# Changing a minibinder against SAR2

The target is the putative GTP-binding protein SAR2.

Target sequence: MWIWEWFWNLLADLGLAYKSGKMLFLGLDNAGKTTLLHLLKDGKVSQHIPTQQPTMEELVMGNIKFNTYDLGGHTPARKVWKTYCTEVDAVIYIVDCAAPERFGESKKELDSLLNDEMLLNTPFLILGNKIDIPGAVSEAQLREAMGLTHTTGKGNVSCEGIRPIEVFMSSIVNRQGYPEGFKWISQYMK

Starting binder sequence: SRFSKEEQALIDFAMDYFIPFVQGHDPKEILKDLELKYNELAKKYPDPEFQYKLKRIYDFHVALA

The two are predicted to dock like this:
């Protein structure tokens, strides 16, 4: 059994974490959504051939559901998630920082999500992924390209009436950045 | 944040073990670094409910090491 599930269950039993909820992993194809999902499931970094990656996938880990939806590429699932996901507690939006040519497309999809009435009060964690790849853009470059120059703050920040949004740079393959992002977003989950 | 100051301190203490653990750091070295934090938190927050939760988290960390 993976340690994430045991850790989360301990915190939930102590009233320090949400006992149940749904997290959406959203982003363009090949951003790292499936890799992160499988890392959370098995504790192992898996290799996926991009042409064989699923466009949507679900992982159930205790009372927490993780759903992935590709928002770009050959078979986008951008409308499907709204049909099947009625109560969303957090959005994890993943961006491939080694593919800046796709930032325009990624920004378009993020802006659409941020304007969606279902998600107006839903906290967003932006993972700038693949920082392990030489030439991946910096956090400052990602923030500028995505329109995220003014965000909540990475500390324990009270957000009365303002949707929490923050950027964490990550390398899922190196197991870096995403745990800190999950810690940050958990303070805003109901 | 929906958590009180005390609750956030407990969450921070739990994450201080978990994050380096998933990054592959030696569990015994992580636990050694956290013993001082445990003692400081136990002294800072005398409330019995806080003490119980702090100990539950610490015992979980010890079991993983």
């Amino acid at each position: 059994m993976w340690i994430w599930e045991w850790f989360w269950n301990l915190l939930a039993d102590l009233g320090l974490a949400y006992k149940s909820g749904k997290m959406l992993f959203l982003g363009l194809d090949n951003a790292g959504k499936t890799t992160l999902l499988h890392l959370l499931k098995d504790g192992k970094v898996s290799q996926h051939i991009p042409t064989q990656q699923p466009t949507m996938e679900e992982l159930v880990m205790g009372n927490i559901k993780f759903n992935t939806y590709d928002l770009g590429g050959h078979t986008p699932a951008r409308k499907v998630w709204k049909t099947y996901c009625t109560e969303v507690d957090a959005v994890i939006y993943i961006v491939d920082c080694a593919a800046p040519e796709r930032f325009g497309e990624s920004k378009k999809e993020l802006d659409s999500l941020l304007n969606d009435e279902m998600l107006l009060n839903t906290p967003f964690l932006i993972l700038g992924n693949k920082i392990d790849i030489p030439g991946a853009v910096s956090e400052a470059q990602l923030r500028e390209a995505m329109g995220l120059t003014h965000t909540t703050g990475k500390g324990n920040v009270s957000c009365e009436g303002i949707r929490p949004i923050e950027v964490f740079m990550s390398s899922i393959v190196n197991r870096q950045g995403y745990p800190e992002g999950f810690k940050w977003i958990s303070q805003y989950m109901k | 944040s929906r958590f009180s100051k005390e609750e956030q301190a407990l969450i921070d203490f739990a994450m201080d073990y978990f994050i380096p653990f998933v990054q592959g750091h030696d569990p015994k070295e992580i636990l050694k670094d956290l013993e001082l934090k445990y003692n400081e938190l136990a002294k800072k927050y005398p409330d019995p409910e806080f003490q119980y939760k702090l100990k539950r988290i610490y015992d979980f960390h010890v079991a993983l090491a």

All structures and binding effects described here are computed predictions, not experimental measurements.

## Round 1: R2→Y and I19→K

Problem: How does the starting binder fare with R2→Y and I19→K?

Solution: It ranks lower, so the start remains the running best. Binder loop residue R2 originally hydrogen-bonds to the backbone of target Q187 and M189, while I19, in binder helix 1, rests against target E180. The variant cannot be placed reliably, and neither change can be blamed individually.

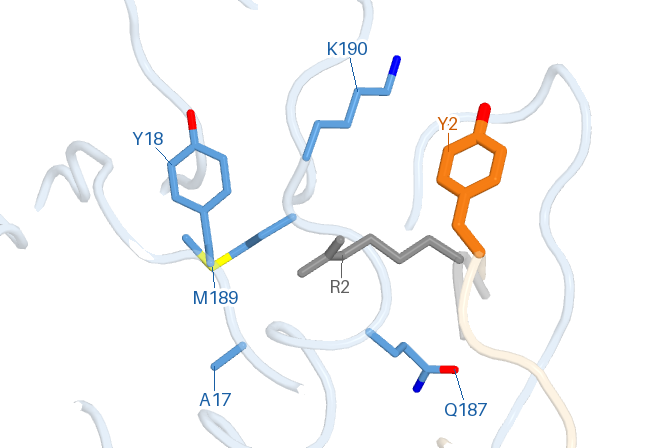
R2→Y, laid onto the earlier pose near target Y18, Q187 and M189, with the old side chain gray, the new one orange and target residues blue. Each close-up shows one of several predicted models, with close polar atoms joined by dashes; only those that persist from model to model count as bonds in the text.

## Round 2: R2→A

Problem: What does R2→A do on its own?

Solution: The change is expected to hurt and is dropped. Alanine has no side-chain hydrogen-bond donor, so it may forfeit the bond to target M189, though the pose is too uncertain to confirm this.

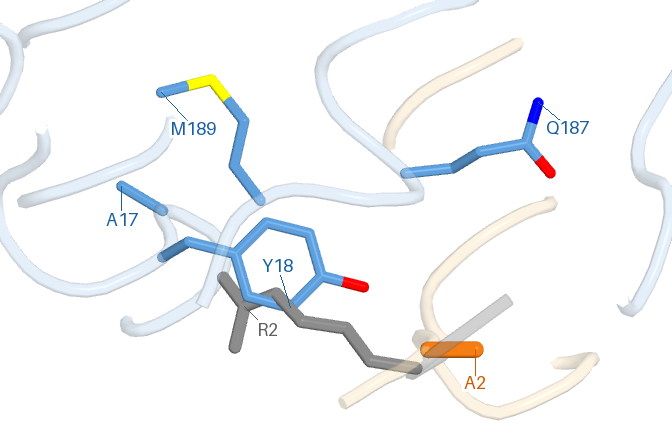
R2→A beside target Y18, Q187 and M189.

## Round 3: Q23→E

Problem: What follows when Q23→E puts an acid in binder helix 1?

Solution: The design ranks far higher and becomes the running best. Binder Q23 only grazes target R175, Q176 and E180, whereas E23 settles against target Q176 and P179 and hydrogen-bonds to the backbone of G177. Elsewhere, target K183 gains a salt bridge with binder D16 and contact with binder I19, while binder F3 leaves target Q187. A carboxylate accepts backbone hydrogen bonds well, and these gains plausibly outweigh repulsion from nearby target E180.

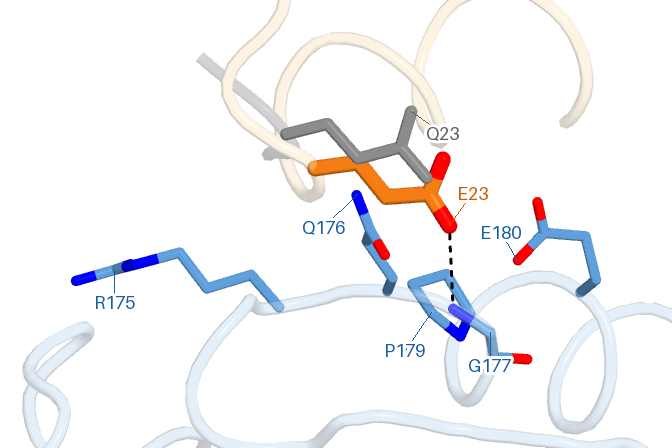
Q23→E with target Q176, G177, P179 and E180.

## Round 4: F60→T

Problem: With E23 carried forward, what is the effect of F60→T in binder helix 3?

Solution: It is predicted to impair binding severely, so F60 stays. The binder's ring lies against W6, F7 and L10 on a target helix. Threonine still reaches W6 and L10 but loses F7, and is probably too small and polar to cover this hydrophobic patch.

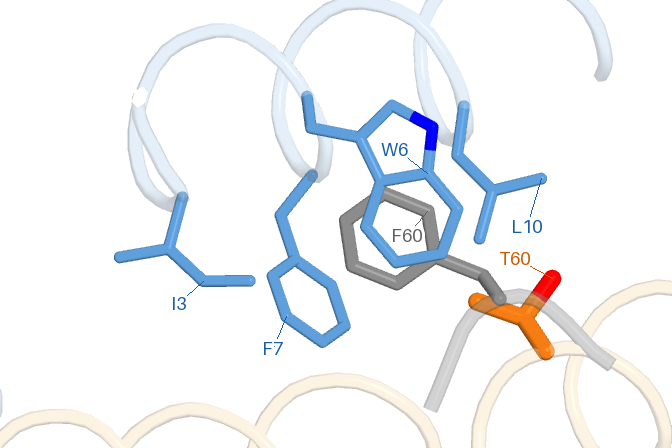
F60→T facing target W6, F7 and L10.

## Round 5: E7→Q and D33→S

Problem: How does the binder respond when E7→Q and D33→S remove negative charges?

Solution: It ranks far lower, and both changes are discarded. In binder helix 1, Q7 touches target L16 as E7 does, while position 33 in helix 2 has no lasting target contact either way. The salt bridge from binder D16 to target K183 disappears, which may contribute, but contacts at the changed positions do not explain the drop.

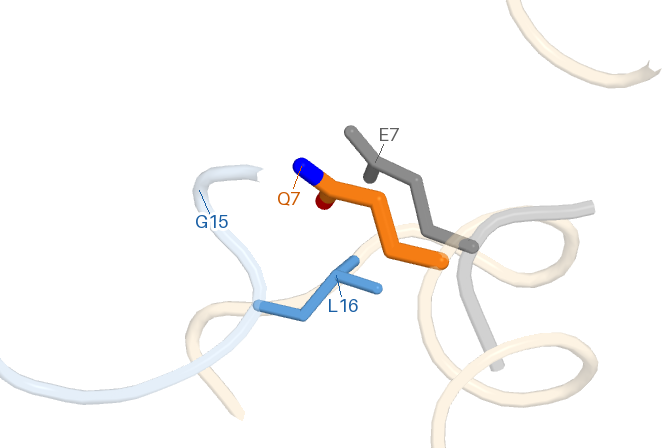
E7→Q next to target G15 and L16.

## Round 6: I19→Y

Problem: Does I19→Y, an aromatic replacement in binder helix 1, help or hurt?

Solution: It is expected to hurt greatly, and I19 is retained. The isoleucine meets target P179, E180 and K183. Tyrosine keeps P179 and reaches target W4 but gives up E180 and K183, suggesting that the long ring cannot occupy the same niche.

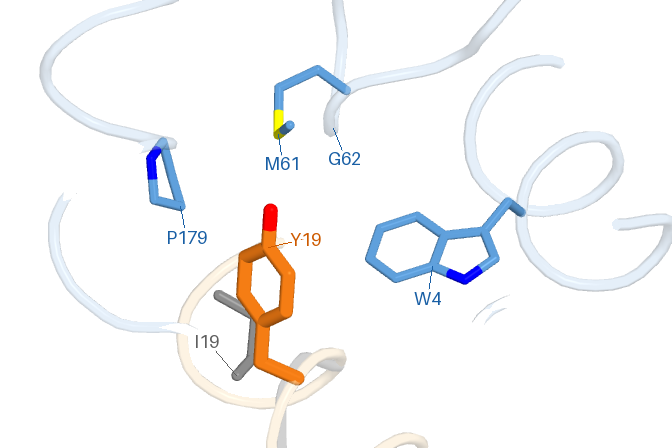
I19→Y near target W4 and P179, with the old binder laid onto the new pose.

## Round 7: S1→M and E23→K

Problem: What comes of pairing S1→M at the binder's tip with the charge reversal E23→K?

Solution: The pair ranks far below the running best and is set aside. Binder S1 has no stable contact to lose, but E23 bonds to the backbone of target G177, and a lysine side chain cannot accept that hydrogen bond. This is a plausible cause, although the changes come together and no dependable pose emerges.

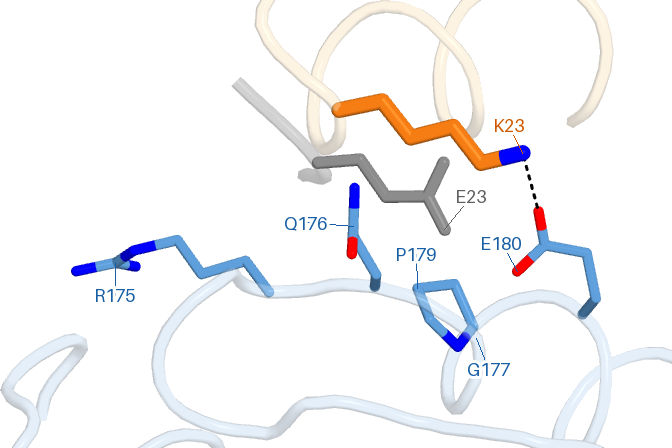
E23→K with target Q176, G177 and E180.

## Round 8: V22→Y and K53→W

Problem: How do V22→Y in binder helix 1 and K53→W in helix 3 fare?

Solution: Together they are predicted to impair binding sharply, and neither is kept. Binder V22 nestles against target W4 and P179, while binder K53 touches target L14 and hydrogen-bonds to its backbone. The variant's placement is uncertain; either ring might crowd its site, or the hydrogen bond might be lost.

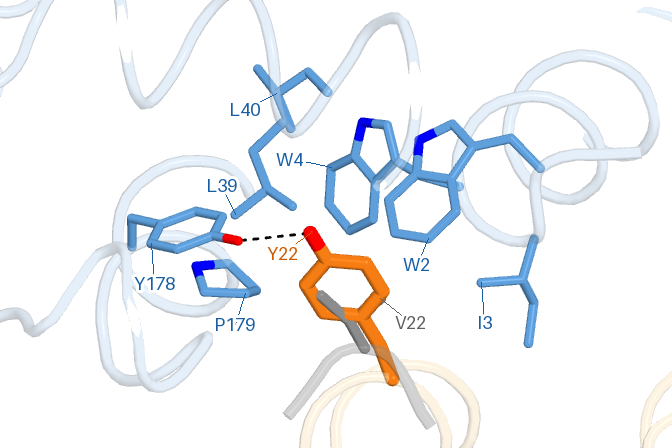
V22→Y among target W4, Y178 and P179.

## Round 9: E23→Y

Problem: What happens when E23→Y trades the binder's acid for a neutral ring?

Solution: The design ranks lower, so E23 stays. Tyrosine preserves the contacts with target Q176 and P179 and the bond to the G177 backbone. It even replaces the like-charge pairing with target E180 by packing and a hydrogen bond. These seemingly favorable contacts leave the result unexplained.

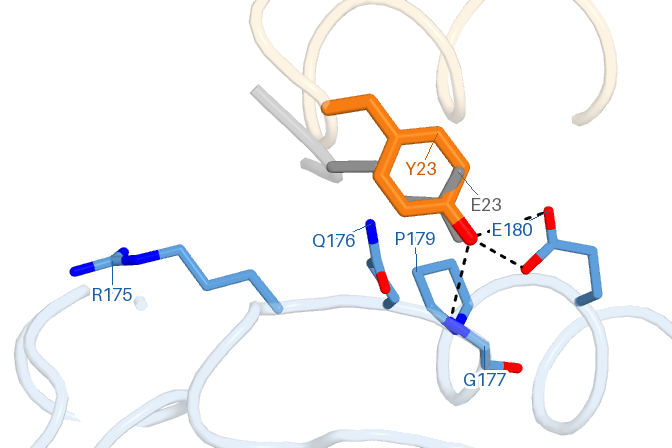
E23→Y beside target Q176, G177, P179 and E180.

## Round 10: D12→Q and L64→T

Problem: Where does the binder rank with D12→Q in helix 1 and L64→T in helix 3?

Solution: Far lower, leaving the running best unchanged. Binder D12 forms a salt bridge with target K183, and binder L64 touches target I3. Neutral glutamine cannot supply that charge pairing, which may matter, but the variant has no trustworthy pose and this round does not separate the changes.

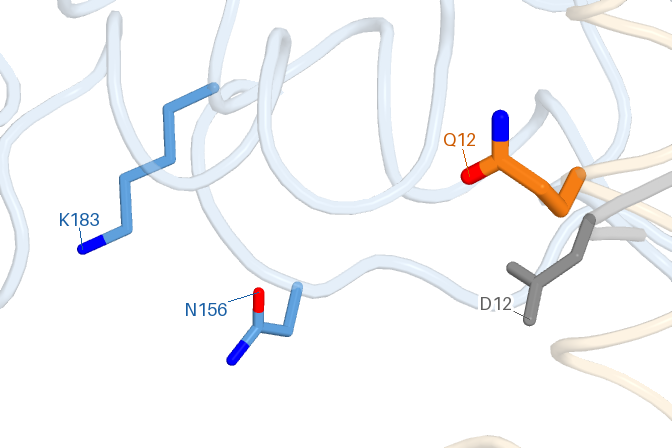
D12→Q near target N156 and K183.

## Round 11: A14→L

Problem: What does extra hydrophobic bulk from A14→L do in binder helix 1?

Solution: It is expected to hurt badly and is not carried forward. Binder A14 sits against target F7. Leucine keeps that contact and adds target L11, but binder F60 loses its contact with target F7. The larger side chain appears to gain surface at a neighbor's expense.

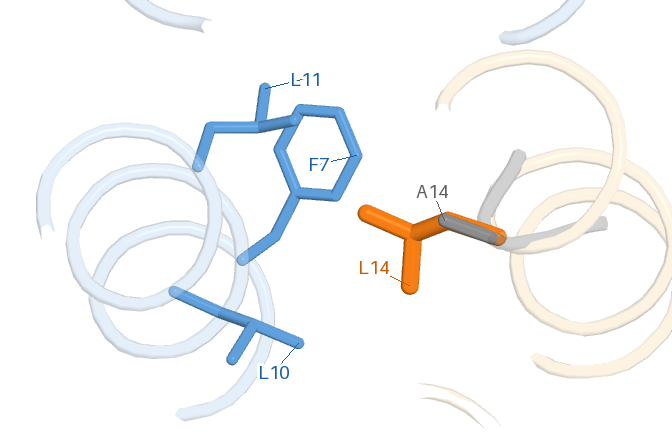
A14→L facing target F7, L10 and L11.

## Round 12: A14→V and D16→V

Problem: What results from placing valines in binder helix 1 through A14→V and D16→V?

Solution: The variant ranks far lower and is dropped. Its bound arrangement is unresolved, but valine could crowd target F7 where binder A14 fits, and it cannot replace the salt bridge from binder D16 to target K183. Valine also tends to disfavor helices. Any of these could contribute.

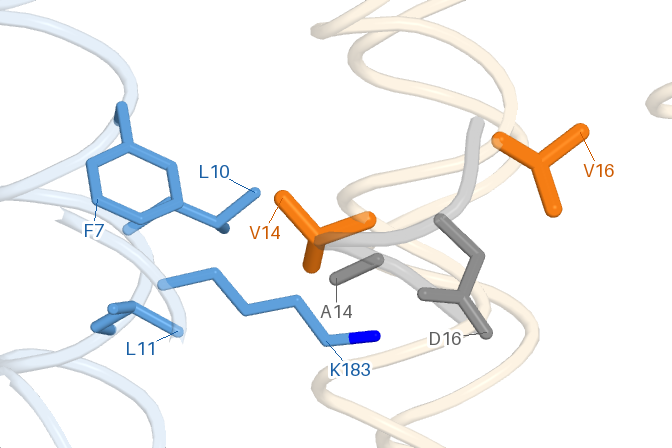
A14→V and D16→V with target F7, L11 and K183.

## Round 13: L10→T

Problem: How does L10→T in binder helix 1 affect the design?

Solution: It is predicted to impair binding strongly, so the binder keeps L10. Both side chains touch target L16, but the salt bridge between binder D16 and target K183 is lost. Shorter, polar threonine may cover target L16 less well and let the helix shift.

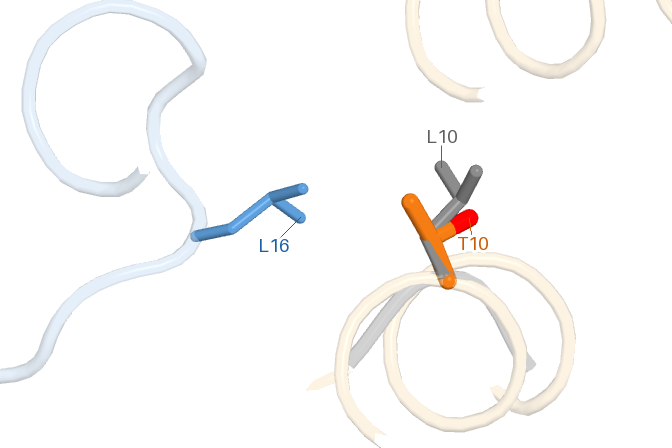
Binder L10→T against target L16.

## Round 14: R2→M and V22→K

Problem: What if R2→M and V22→K move a positive charge from the binder's loop into helix 1?

Solution: The design ranks far lower, and the running best stands. Binder R2, which now only brushes target Y18, becomes a methionine touching target K190. Binder K22 abandons valine's contacts with target W4 and P179 and scarcely reaches R175.

Binder I19 also leaves target P179, E180 and K183 for a backbone hydrogen bond with R175, while binder P20 meets target L39 and bonds to Y178. This suggests that the helix is displaced, perhaps because lysine suits valine's hydrophobic site poorly, though neither change is tested alone.

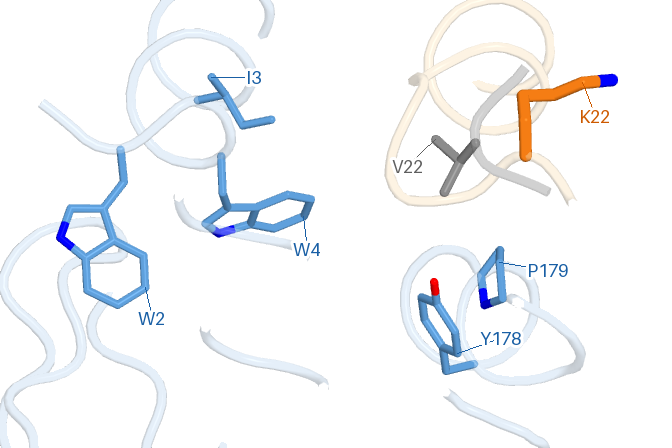
V22→K near target W4, Y178 and P179.

## Round 15: E23→I and F60→K

Problem: How does the binder do with E23→I and F60→K?

Solution: The combination is expected to hurt greatly and is discarded. Isoleucine's side chain cannot hydrogen-bond to target G177 as E23 does, and lysine would bring charge to where binder F60 covers target W6, F7 and L10. Either could be responsible, and there is no reliable pose to inspect.

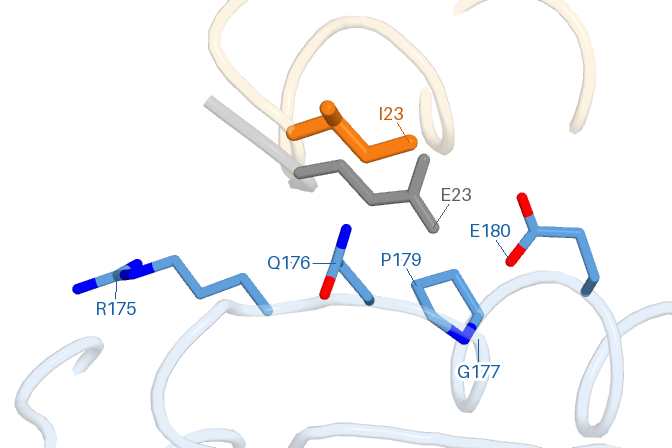
E23→I with target Q176, G177 and P179.

## Round 16: R2→K and M15→W

Problem: What is the effect of R2→K in the binder's loop with M15→W in helix 1?

Solution: The pair is predicted to improve binding, and both changes join E23 in the running best. Binder position 2 goes from skimming target Y18 to having no persistent contact. Binder M15 touches target F7 and K183; tryptophan keeps these and adds target W4, W8, L11 and F182. Its broad ring seems well matched to this largely aromatic surface, although the gain cannot be assigned to either change alone.

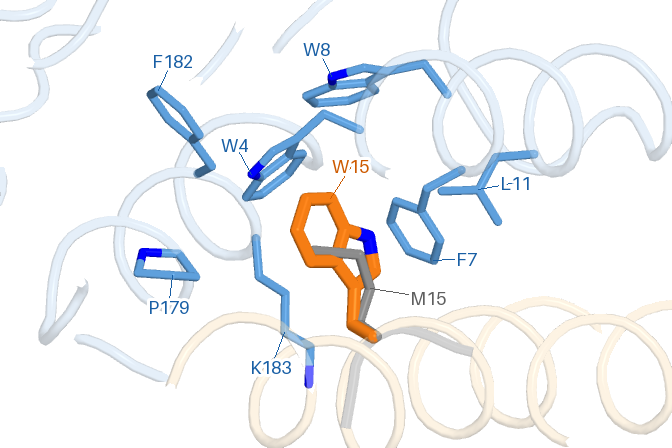
M15→W among target W4, F7, W8, L11, F182 and K183.

## Round 17: I19→L

Problem: On this running best, what does the isomer swap I19→L do?

Solution: It ranks lower, so I19 remains. Leucine holds on to target P179 and E180 but loses K183, as tyrosine does at this position. Isoleucine's particular shape may be what lets it lie along that lysine's hydrocarbon stem.

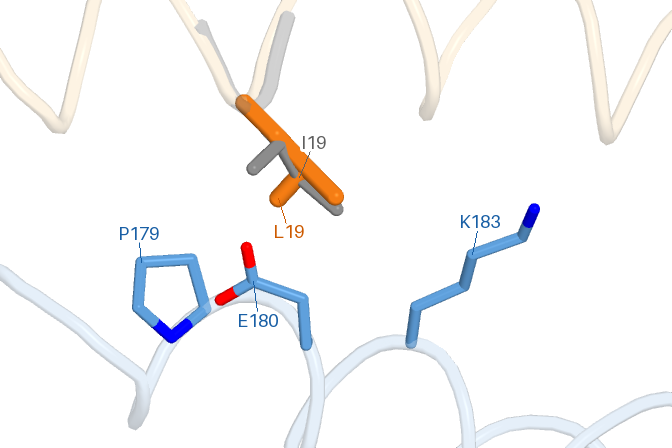
I19→L beside target P179, E180 and K183.

## Round 18: F18→L and L64→T

Problem: How do the smaller side chains of F18→L in binder helix 1 and L64→T in helix 3 compare?

Solution: The design ranks about the same, and the running best is retained. Binder L18 preserves phenylalanine's contacts with target I3, W4 and F7, while binder T64 keeps target I3 and adds W6. Binder F21 and F60 also reach target I3, but binder W15 loses target L11, and binder D16 its bridge to target K183. Gains and losses may cancel. The tolerance of L64→T here hints that D12→Q is the costlier change in round 10.

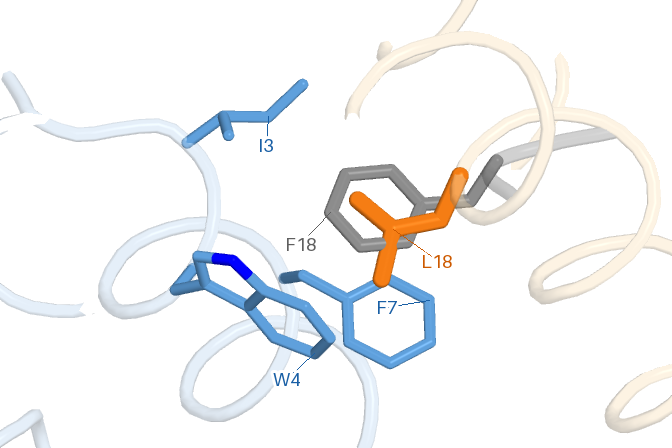
F18→L facing target I3, W4 and F7.

## The final design

The overall best comes from round 16 and carries R2→K, M15→W and Q23→E. It ranks far higher than the start, with a confidently predicted interface.

Final sequence: SKFSKEEQALIDFAWDYFIPFVEGHDPKEILKDLELKYNELAKKYPDPEFQYKLKRIYDFHVALA

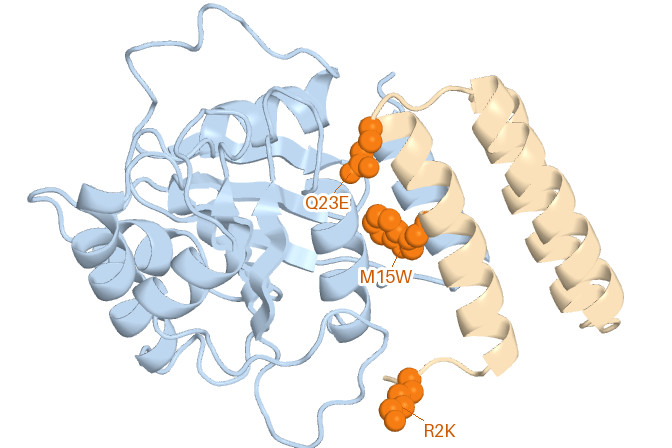
The final complex, with the target pale blue, the binder pale orange and the side chains from R2→K, M15→W and Q23→E as orange spheres.

## What this target wants from a binder

The predictions favor hydrophobic cover for the target's N-terminal helix and the following loop. On the binder, that means a large ring at 60, small alanine at 14, leucine at 10 and probably tryptophan at 15. Binder K53, R56 and I57 surround target L14, though none is tested alone. Binder positions 18 and 64 appear more forgiving.

Along target Q176 to K183, the predictions favor binder glutamate at 23, isoleucine at 19 and, on evidence from paired changes, valine at 22 and acids at 12 and 16 to meet target K183.

They disfavor extra bulk at binder position 14, polar replacements at 10 or 60, and leucine or tyrosine at 19. Lysine at 22 or 23 also looks risky. Added contacts are not enough by themselves, so each change is best judged alongside what its neighbors lose.